The starting design is a 63-residue minibinder whose two helices lie against a mostly helical face of the target, a bacterial anti-sigma factor antagonist. Structures and binding outcomes here are all computed, not measured.

Target: MEILKTEEHGVIILSPDGRLDSNSAPILEQEIGLIDSDDKGHHLLLDFSRVEYISSAGLRVVLKTVKERQTASKAFAVSNMQDHVREVFEISGFDSYVTIHHDTLKAIESFKV

Starting design: MFRDRPLTKEERERLLDDYAEIAEEIWHRIIRARRDGDREGERRLRARARRLSRRFKRLYFRP

Residues belong to the binder unless marked as the target's. The first helix sets Leu16 and Tyr19 against target Leu63, and Trp27 against target Leu59, Val88 and Ile91. The second brings Phe56 to target Phe94. Asp17 forms a salt bridge with target Arg60, as do Arg34 and Arg46 with target Glu87. Each mutant is compared with the parent sequence, the best design so far.

What would you expect p.Arg12Ala, p.Glu21Arg and p.Ile30Val to do to binding?

Prediction: Probably strengthen it, so this mutant becomes the parent sequence. Position 12 makes no lasting contact, position 21 still only grazes target Ser56, and the smaller Val30 still meets target Ile91. Nearby, Phe56 moves from target Phe94 to Tyr97. These contacts do not clearly explain the gain.

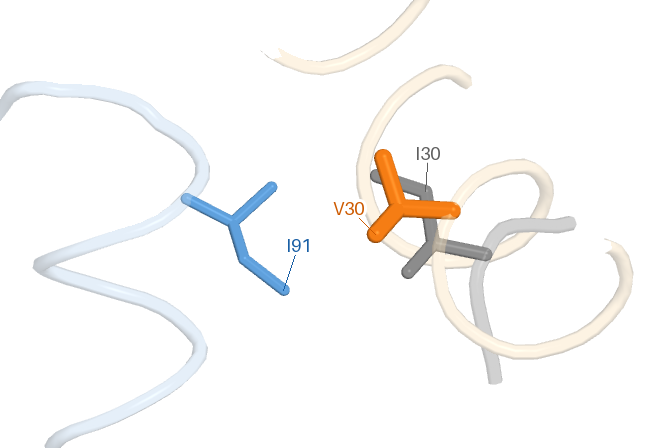
Replacement p.Ile30Val beside target Ile91, with the old side chain gray, the new one orange and the target blue. Here and below, any dashes link polar atoms that lie close in one sampled model; the discussion ignores those that don't recur across predictions.

After p.Leu16Met, p.Glu24Phe and p.Phe56Trp, how well does this binder bind?

Prediction: Probably far less well, and the parent sequence stays. Met16 keeps leucine's partners. Phe24 reaches target Val88 but cannot make glutamate's hydrogen bonds to target Ser56, while Trp56 loses target Tyr97. A greasy ring may suit the polar patch around position 24 poorly.

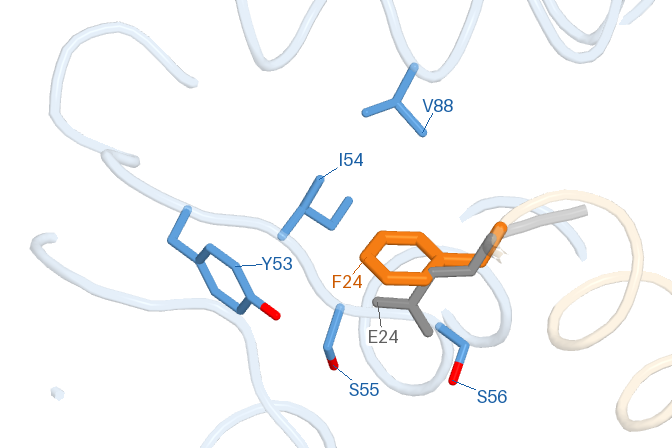
Replacement p.Glu24Phe with target Tyr53, Ser55, Ser56 and Val88.

What is your call on p.Trp27Tyr and p.Ser53Gly: keep, cut, or indifferent?

Prediction: Keep; binding improves, giving a new parent sequence. Tyr27 still rests on target Val88 and Ile91, and adds contact with target Glu87 and a hydrogen bond to the target His84 backbone. A ring with a polar tip plausibly suits this edge of the hydrophobic surface. Gly53 gives up serine's contacts with target Gly93 and Tyr97, though its separate effect is unknown.

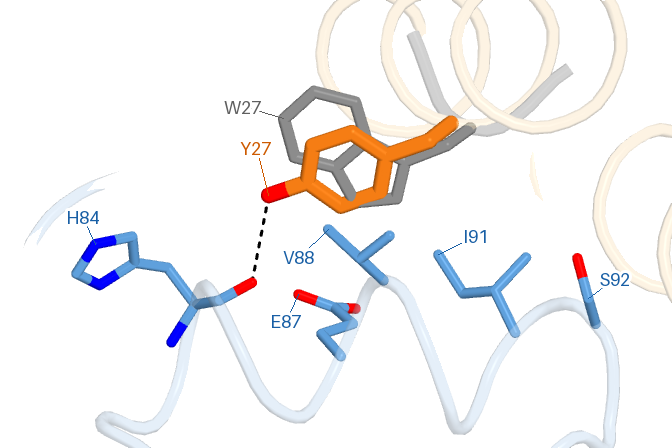
Replacement p.Trp27Tyr with target His84, Glu87, Val88 and Ile91.

What should p.Tyr19Phe, p.Tyr27His and p.Arg50Ala do to binding, if anything?

Prediction: Probably nothing, so the parent sequence stands. Phe19 loses the hydrogen bond to target Ser92 but stays against target Leu63 and Phe94. His27 retains the packing and hydrogen-bonds to target Glu87 instead of His84. Arg50 had little contact to lose.

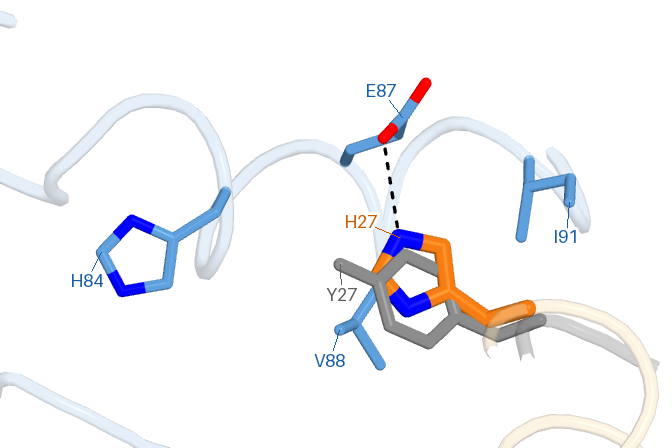
Replacement p.Tyr27His with target His84, Glu87, Val88 and Ile91.

With p.Leu16Tyr, p.Asp17Ala and p.Arg34Glu, how well does it bind?

Prediction: Probably far less well, and the mutant is dropped. It cannot be placed reliably on the target, so explanations are tentative. The replacements remove the charges that paired with target Arg60 and Glu87, may set Glu34 against a like charge, and put a bulky ring where leucine fitted among target Arg60, Leu63 and Lys64.

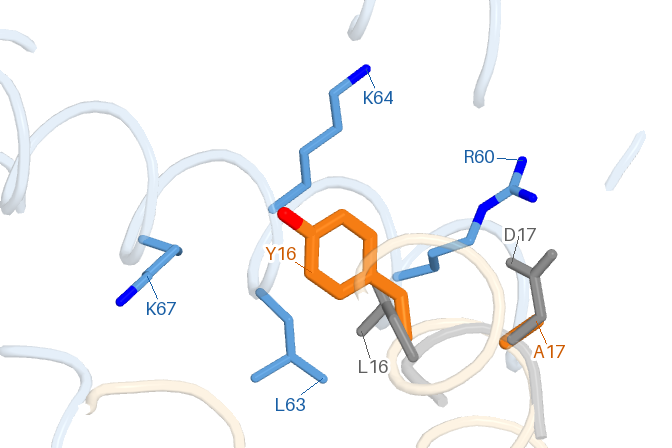
Replacements p.Leu16Tyr and p.Asp17Ala with target Arg60, Leu63 and Lys64.

Keep, cut, or indifferent on p.Glu24Lys and p.Phe56Leu?

Prediction: Indifferent; binding is flat and the parent sequence remains. Lys24 trades hydrogen bonds with target Tyr53 and Ser56 for one to the target Ile54 backbone, suggesting that negative charge is dispensable here. Leu56 only brushes the target, but Phe61 gains target Leu63, perhaps compensating.

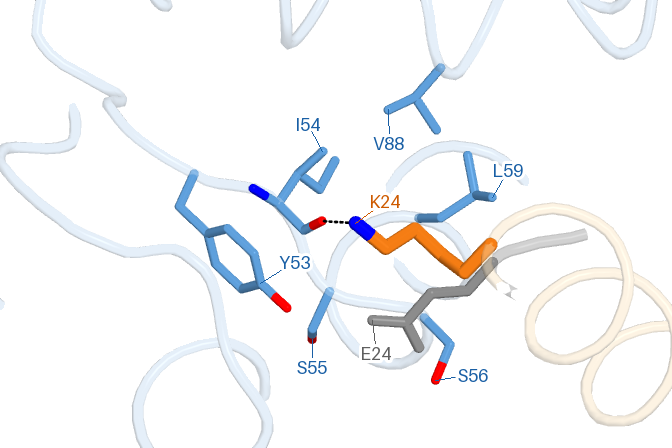
Replacement p.Glu24Lys with target Tyr53, Ile54, Ser55 and Ser56.

What would you expect from p.Ala20Leu, p.Tyr27His and p.Tyr60Trp?

Prediction: Probably much weaker binding, so none is retained. Ala20 sat against target Ser56, Leu59 and Arg60; leucine loses the first two and reaches target Phe94. His27 now touches only target Ile91, while Trp60 adds contacts at target Leu63 and Lys64. Since His27 was tolerated earlier, crowding at position 20 is one plausible cause.

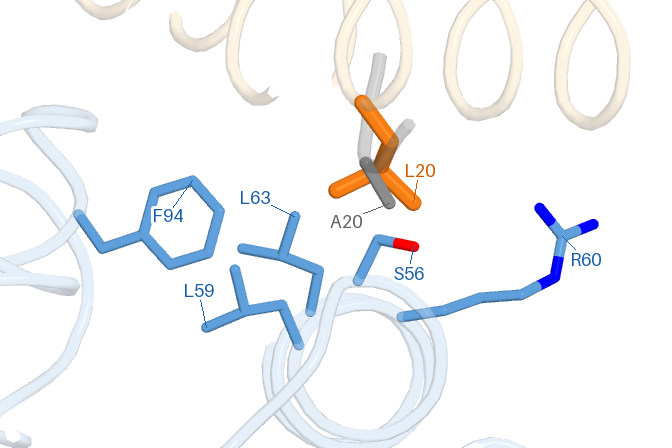
Replacement p.Ala20Leu with target Ser56, Leu59, Arg60 and Phe94.

After p.Arg50Ser, p.Tyr60Trp and p.Phe61Tyr, how does the binder fare?

Prediction: It probably binds less well, and the parent sequence stays. Ser50 gains a backbone hydrogen bond with target Ile91, and Trp60 adds target Lys64. In the terminal loop, Tyr61 hydrogen-bonds to the target Leu63 backbone but leaves target Val66 and Tyr97. Extra hydrogen bonds need not mean a better fit.

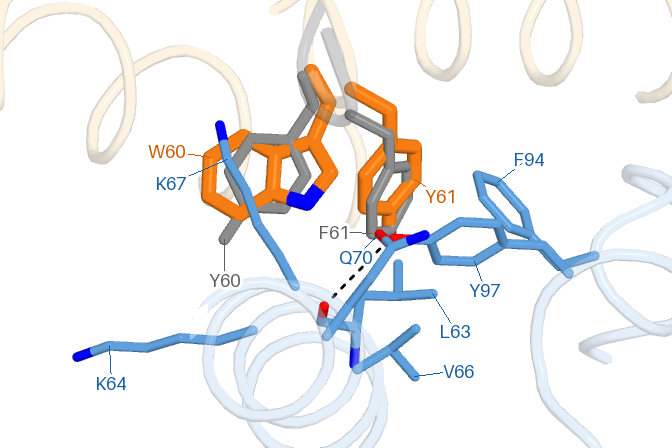
Replacements p.Phe61Tyr and p.Tyr60Trp with target Leu63, Lys64, Val66, Lys67 and Tyr97.

Your call on p.Arg46Tyr and p.Phe61Ala: keep, cut, or indifferent?

Prediction: Indifferent; binding is level, leaving the parent sequence unchanged. Tyr46 exchanges the salt bridge with target Glu87 for a hydrogen bond and adds packing on target Ile91. Ala61 retains only target Tyr97, and Tyr19 loses contacts too. Gains may offset losses.

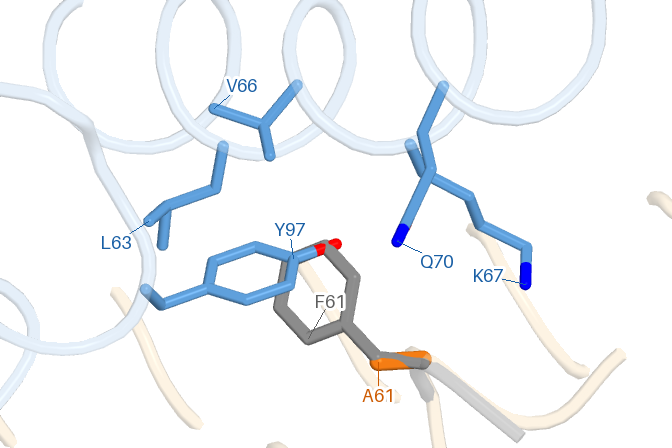
Replacement p.Phe61Ala with target Val66, Lys67 and Tyr97.

What should p.Tyr19Leu, p.Arg21Thr and p.Tyr27Asn do to binding?

Prediction: Probably weaken it greatly, so the mutant is set aside. Leu19 keeps target Phe94 but loses target Leu63 and Ser92. The short Asn27 no longer reaches target His84 or Glu87, and position 21 remains marginal. Removing both rings probably leaves the surface poorly covered.

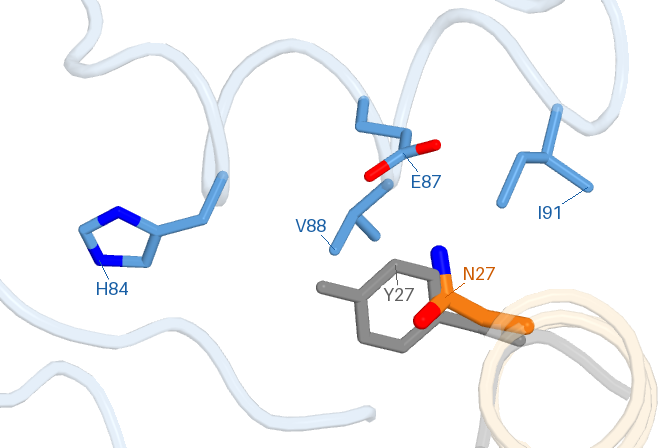
Replacement p.Tyr27Asn with target His84, Glu87, Val88 and Ile91.

With p.Val30Ala, p.Ile31Val and p.Arg50Ser, how well does it bind?

Prediction: Probably less well, and the parent sequence holds. Ala30 still meets target Ile91, Val31 remains peripheral, and Ser50 loses arginine's faint contact. Tyr19 loses its hydrogen bond to target Ser92, but these small changes offer no clear cause.

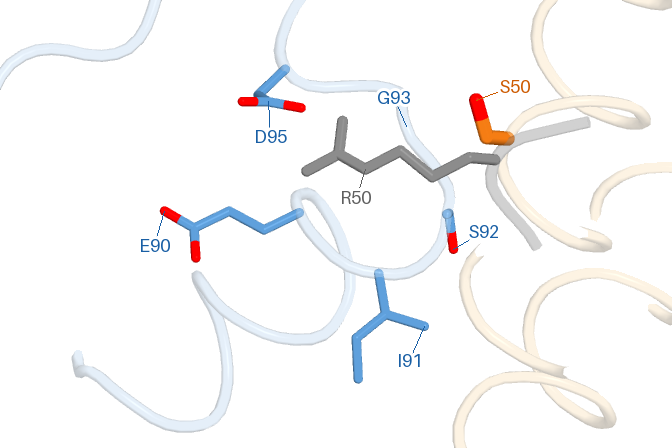
Replacement p.Arg50Ser with target Ile91 and Ser92.

Keep, cut, or indifferent on p.Ala49Arg and p.Lys57Gly?

Prediction: Cut; binding worsens sharply. On the second helix, Arg49 adds target Ser92 to alanine's contact with target Ile91, while Gly57 nearly loses target Tyr97. Tyr27 also lets go of target His84 and Glu87. Arginine's bulk may disturb the fit, or glycine may loosen the helix.

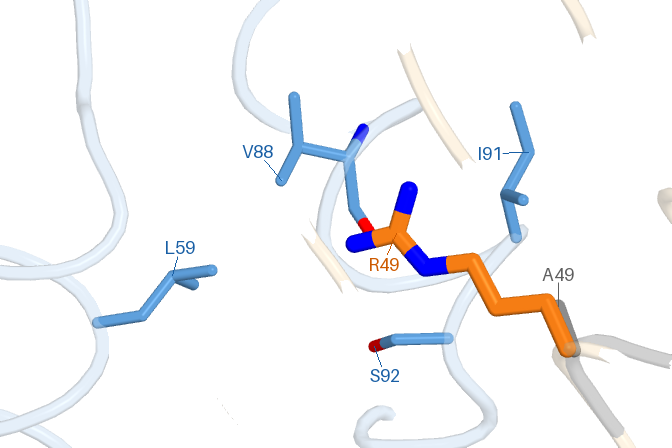
Replacement p.Ala49Arg with target Leu59, Val88, Ile91 and Ser92.

What would p.Glu24His and p.Ile31Lys do to binding, if anything?

Prediction: Probably nothing, so the parent sequence continues. Like lysine before it, His24 trades glutamate's hydrogen bonds for one to the target Ile54 backbone, and stays against target Ser55 and Ser56. Several polar side chains seem to serve here. Position 31 goes from slight contact to none.

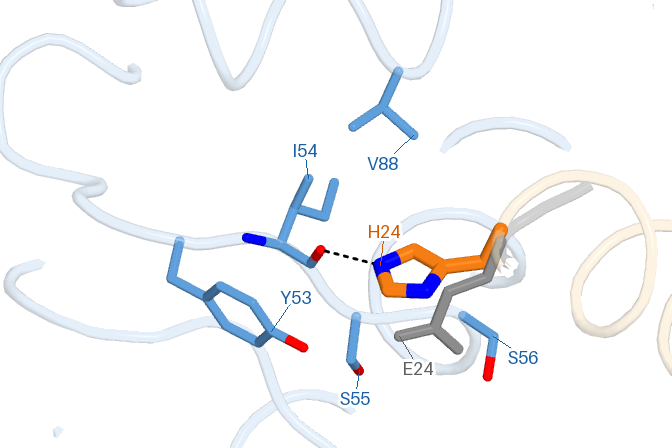
Replacement p.Glu24His with target Ile54, Ser55 and Ser56.

After p.Asp17Tyr, p.Arg21Val and p.Tyr60Lys, how well does this binder bind?

Prediction: Probably less well, and the mutant is dropped. Tyr17 touches target Arg60 without a salt bridge, Val21 stays marginal, and Lys60 abandons target Lys67, possibly through repulsion. The binder shifts, bringing Glu13 near the similarly charged target Glu68.

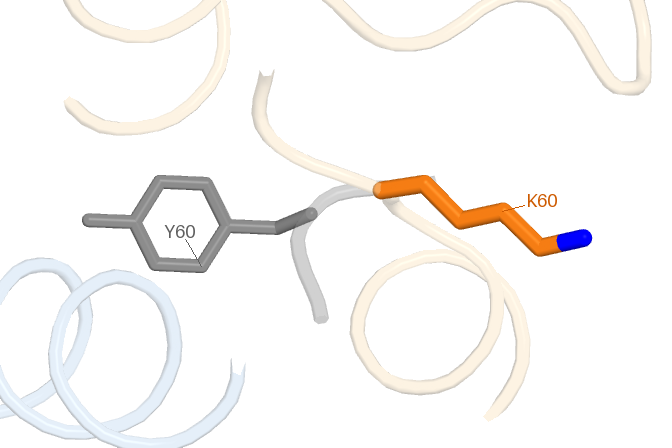
Replacement p.Tyr60Lys, with the old binder laid onto the new pose and no target residue close enough to draw.

What is your call on p.Arg50Ala, p.Phe56Met and p.Tyr60Trp?

Prediction: Cut; binding falls steeply. Ala50 makes no contact, Met56 leaves target Leu63 and Phe94, and Trp60 again adds target Lys64. Tyr19 loses target Phe94 as well. Uncovering that ring may be costly, although Leu56 was tolerated, and Trp60 is also suspect because every mutant carrying it scores worse in prediction.

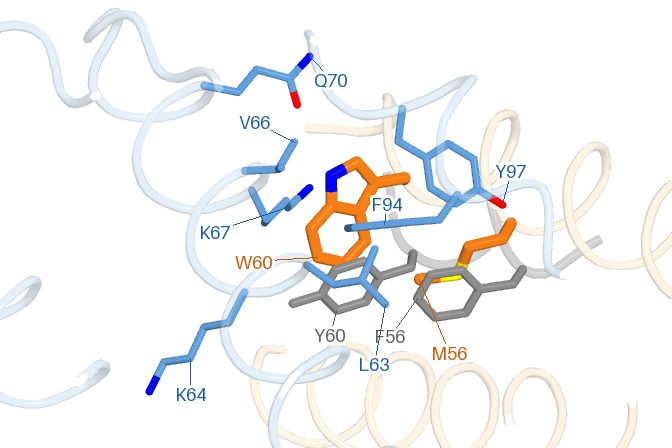
Replacements p.Tyr60Trp and p.Phe56Met with target Leu63, Lys64, Lys67 and Phe94.

What would you expect p.Tyr19Phe, p.Ala23Val and p.Ile31Val to do to binding?

Prediction: Probably strengthen it, and all three are kept. Phe19 gives up its hydrogen bond but packs against target Leu63, Ser92 and Phe94. Where Ala23 scarcely reached the target, valine meets target Leu59, Ile91 and Ser92. Val31 makes no contact, and Val30 loses target Ile91. Filling a hydrophobic gap at position 23 is a likely contributor, though it is not tested alone.

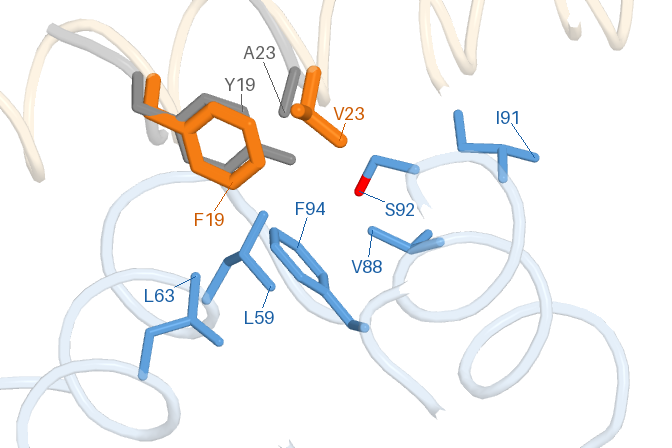
Replacements p.Tyr19Phe and p.Ala23Val with target Leu59, Leu63, Ile91, Ser92 and Phe94.

This last mutant is the best overall, with a confidently modelled interface and far better predicted binding than the start. It carries p.Arg12Ala, p.Tyr19Phe, p.Glu21Arg, p.Ala23Val, p.Trp27Tyr, p.Ile30Val, p.Ile31Val and p.Ser53Gly.

Final design: MFRDRPLTKEEAERLLDDFARIVEEIYHRVVRARRDGDREGERRLRARARRLGRRFKRLYFRP

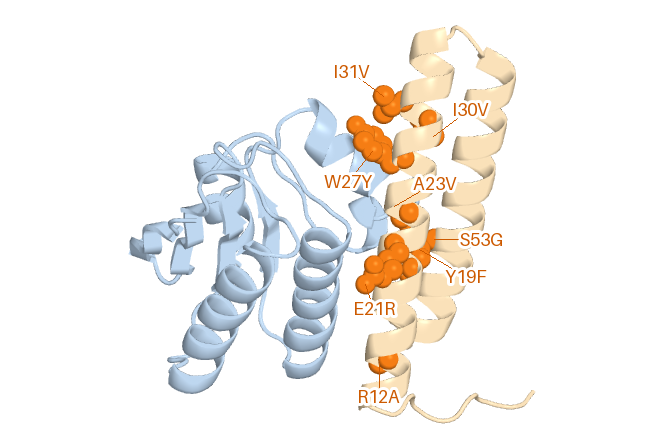
The final complex, target pale blue and binder pale orange, with side chains that differ from the start as orange spheres.

Because replacements come in groups, lessons about single positions are inferences. The predictions favor close hydrophobic cover of target Leu59, Leu63, Val88, Ile91 and Phe94: leucine at binder position 16, a ring at 19, valine at 23 and a polar-tipped ring at 27, with small alanines at 20 and 49. Phe56, Lys57, Tyr60 and Phe61 extend the interface toward target Tyr97 and Lys67, though 56 and 61 tolerate some smaller residues. Around the rim, the predictions favor a hydrogen-bonding side chain at 24, an acid at 17 for target Arg60, and arginine at 34 and arginine or tyrosine at 46 for target Glu87. They argue against bulk at 20 and 49, phenylalanine at 24, glycine at 57, tryptophan at 60, and charges that match the target residue opposite.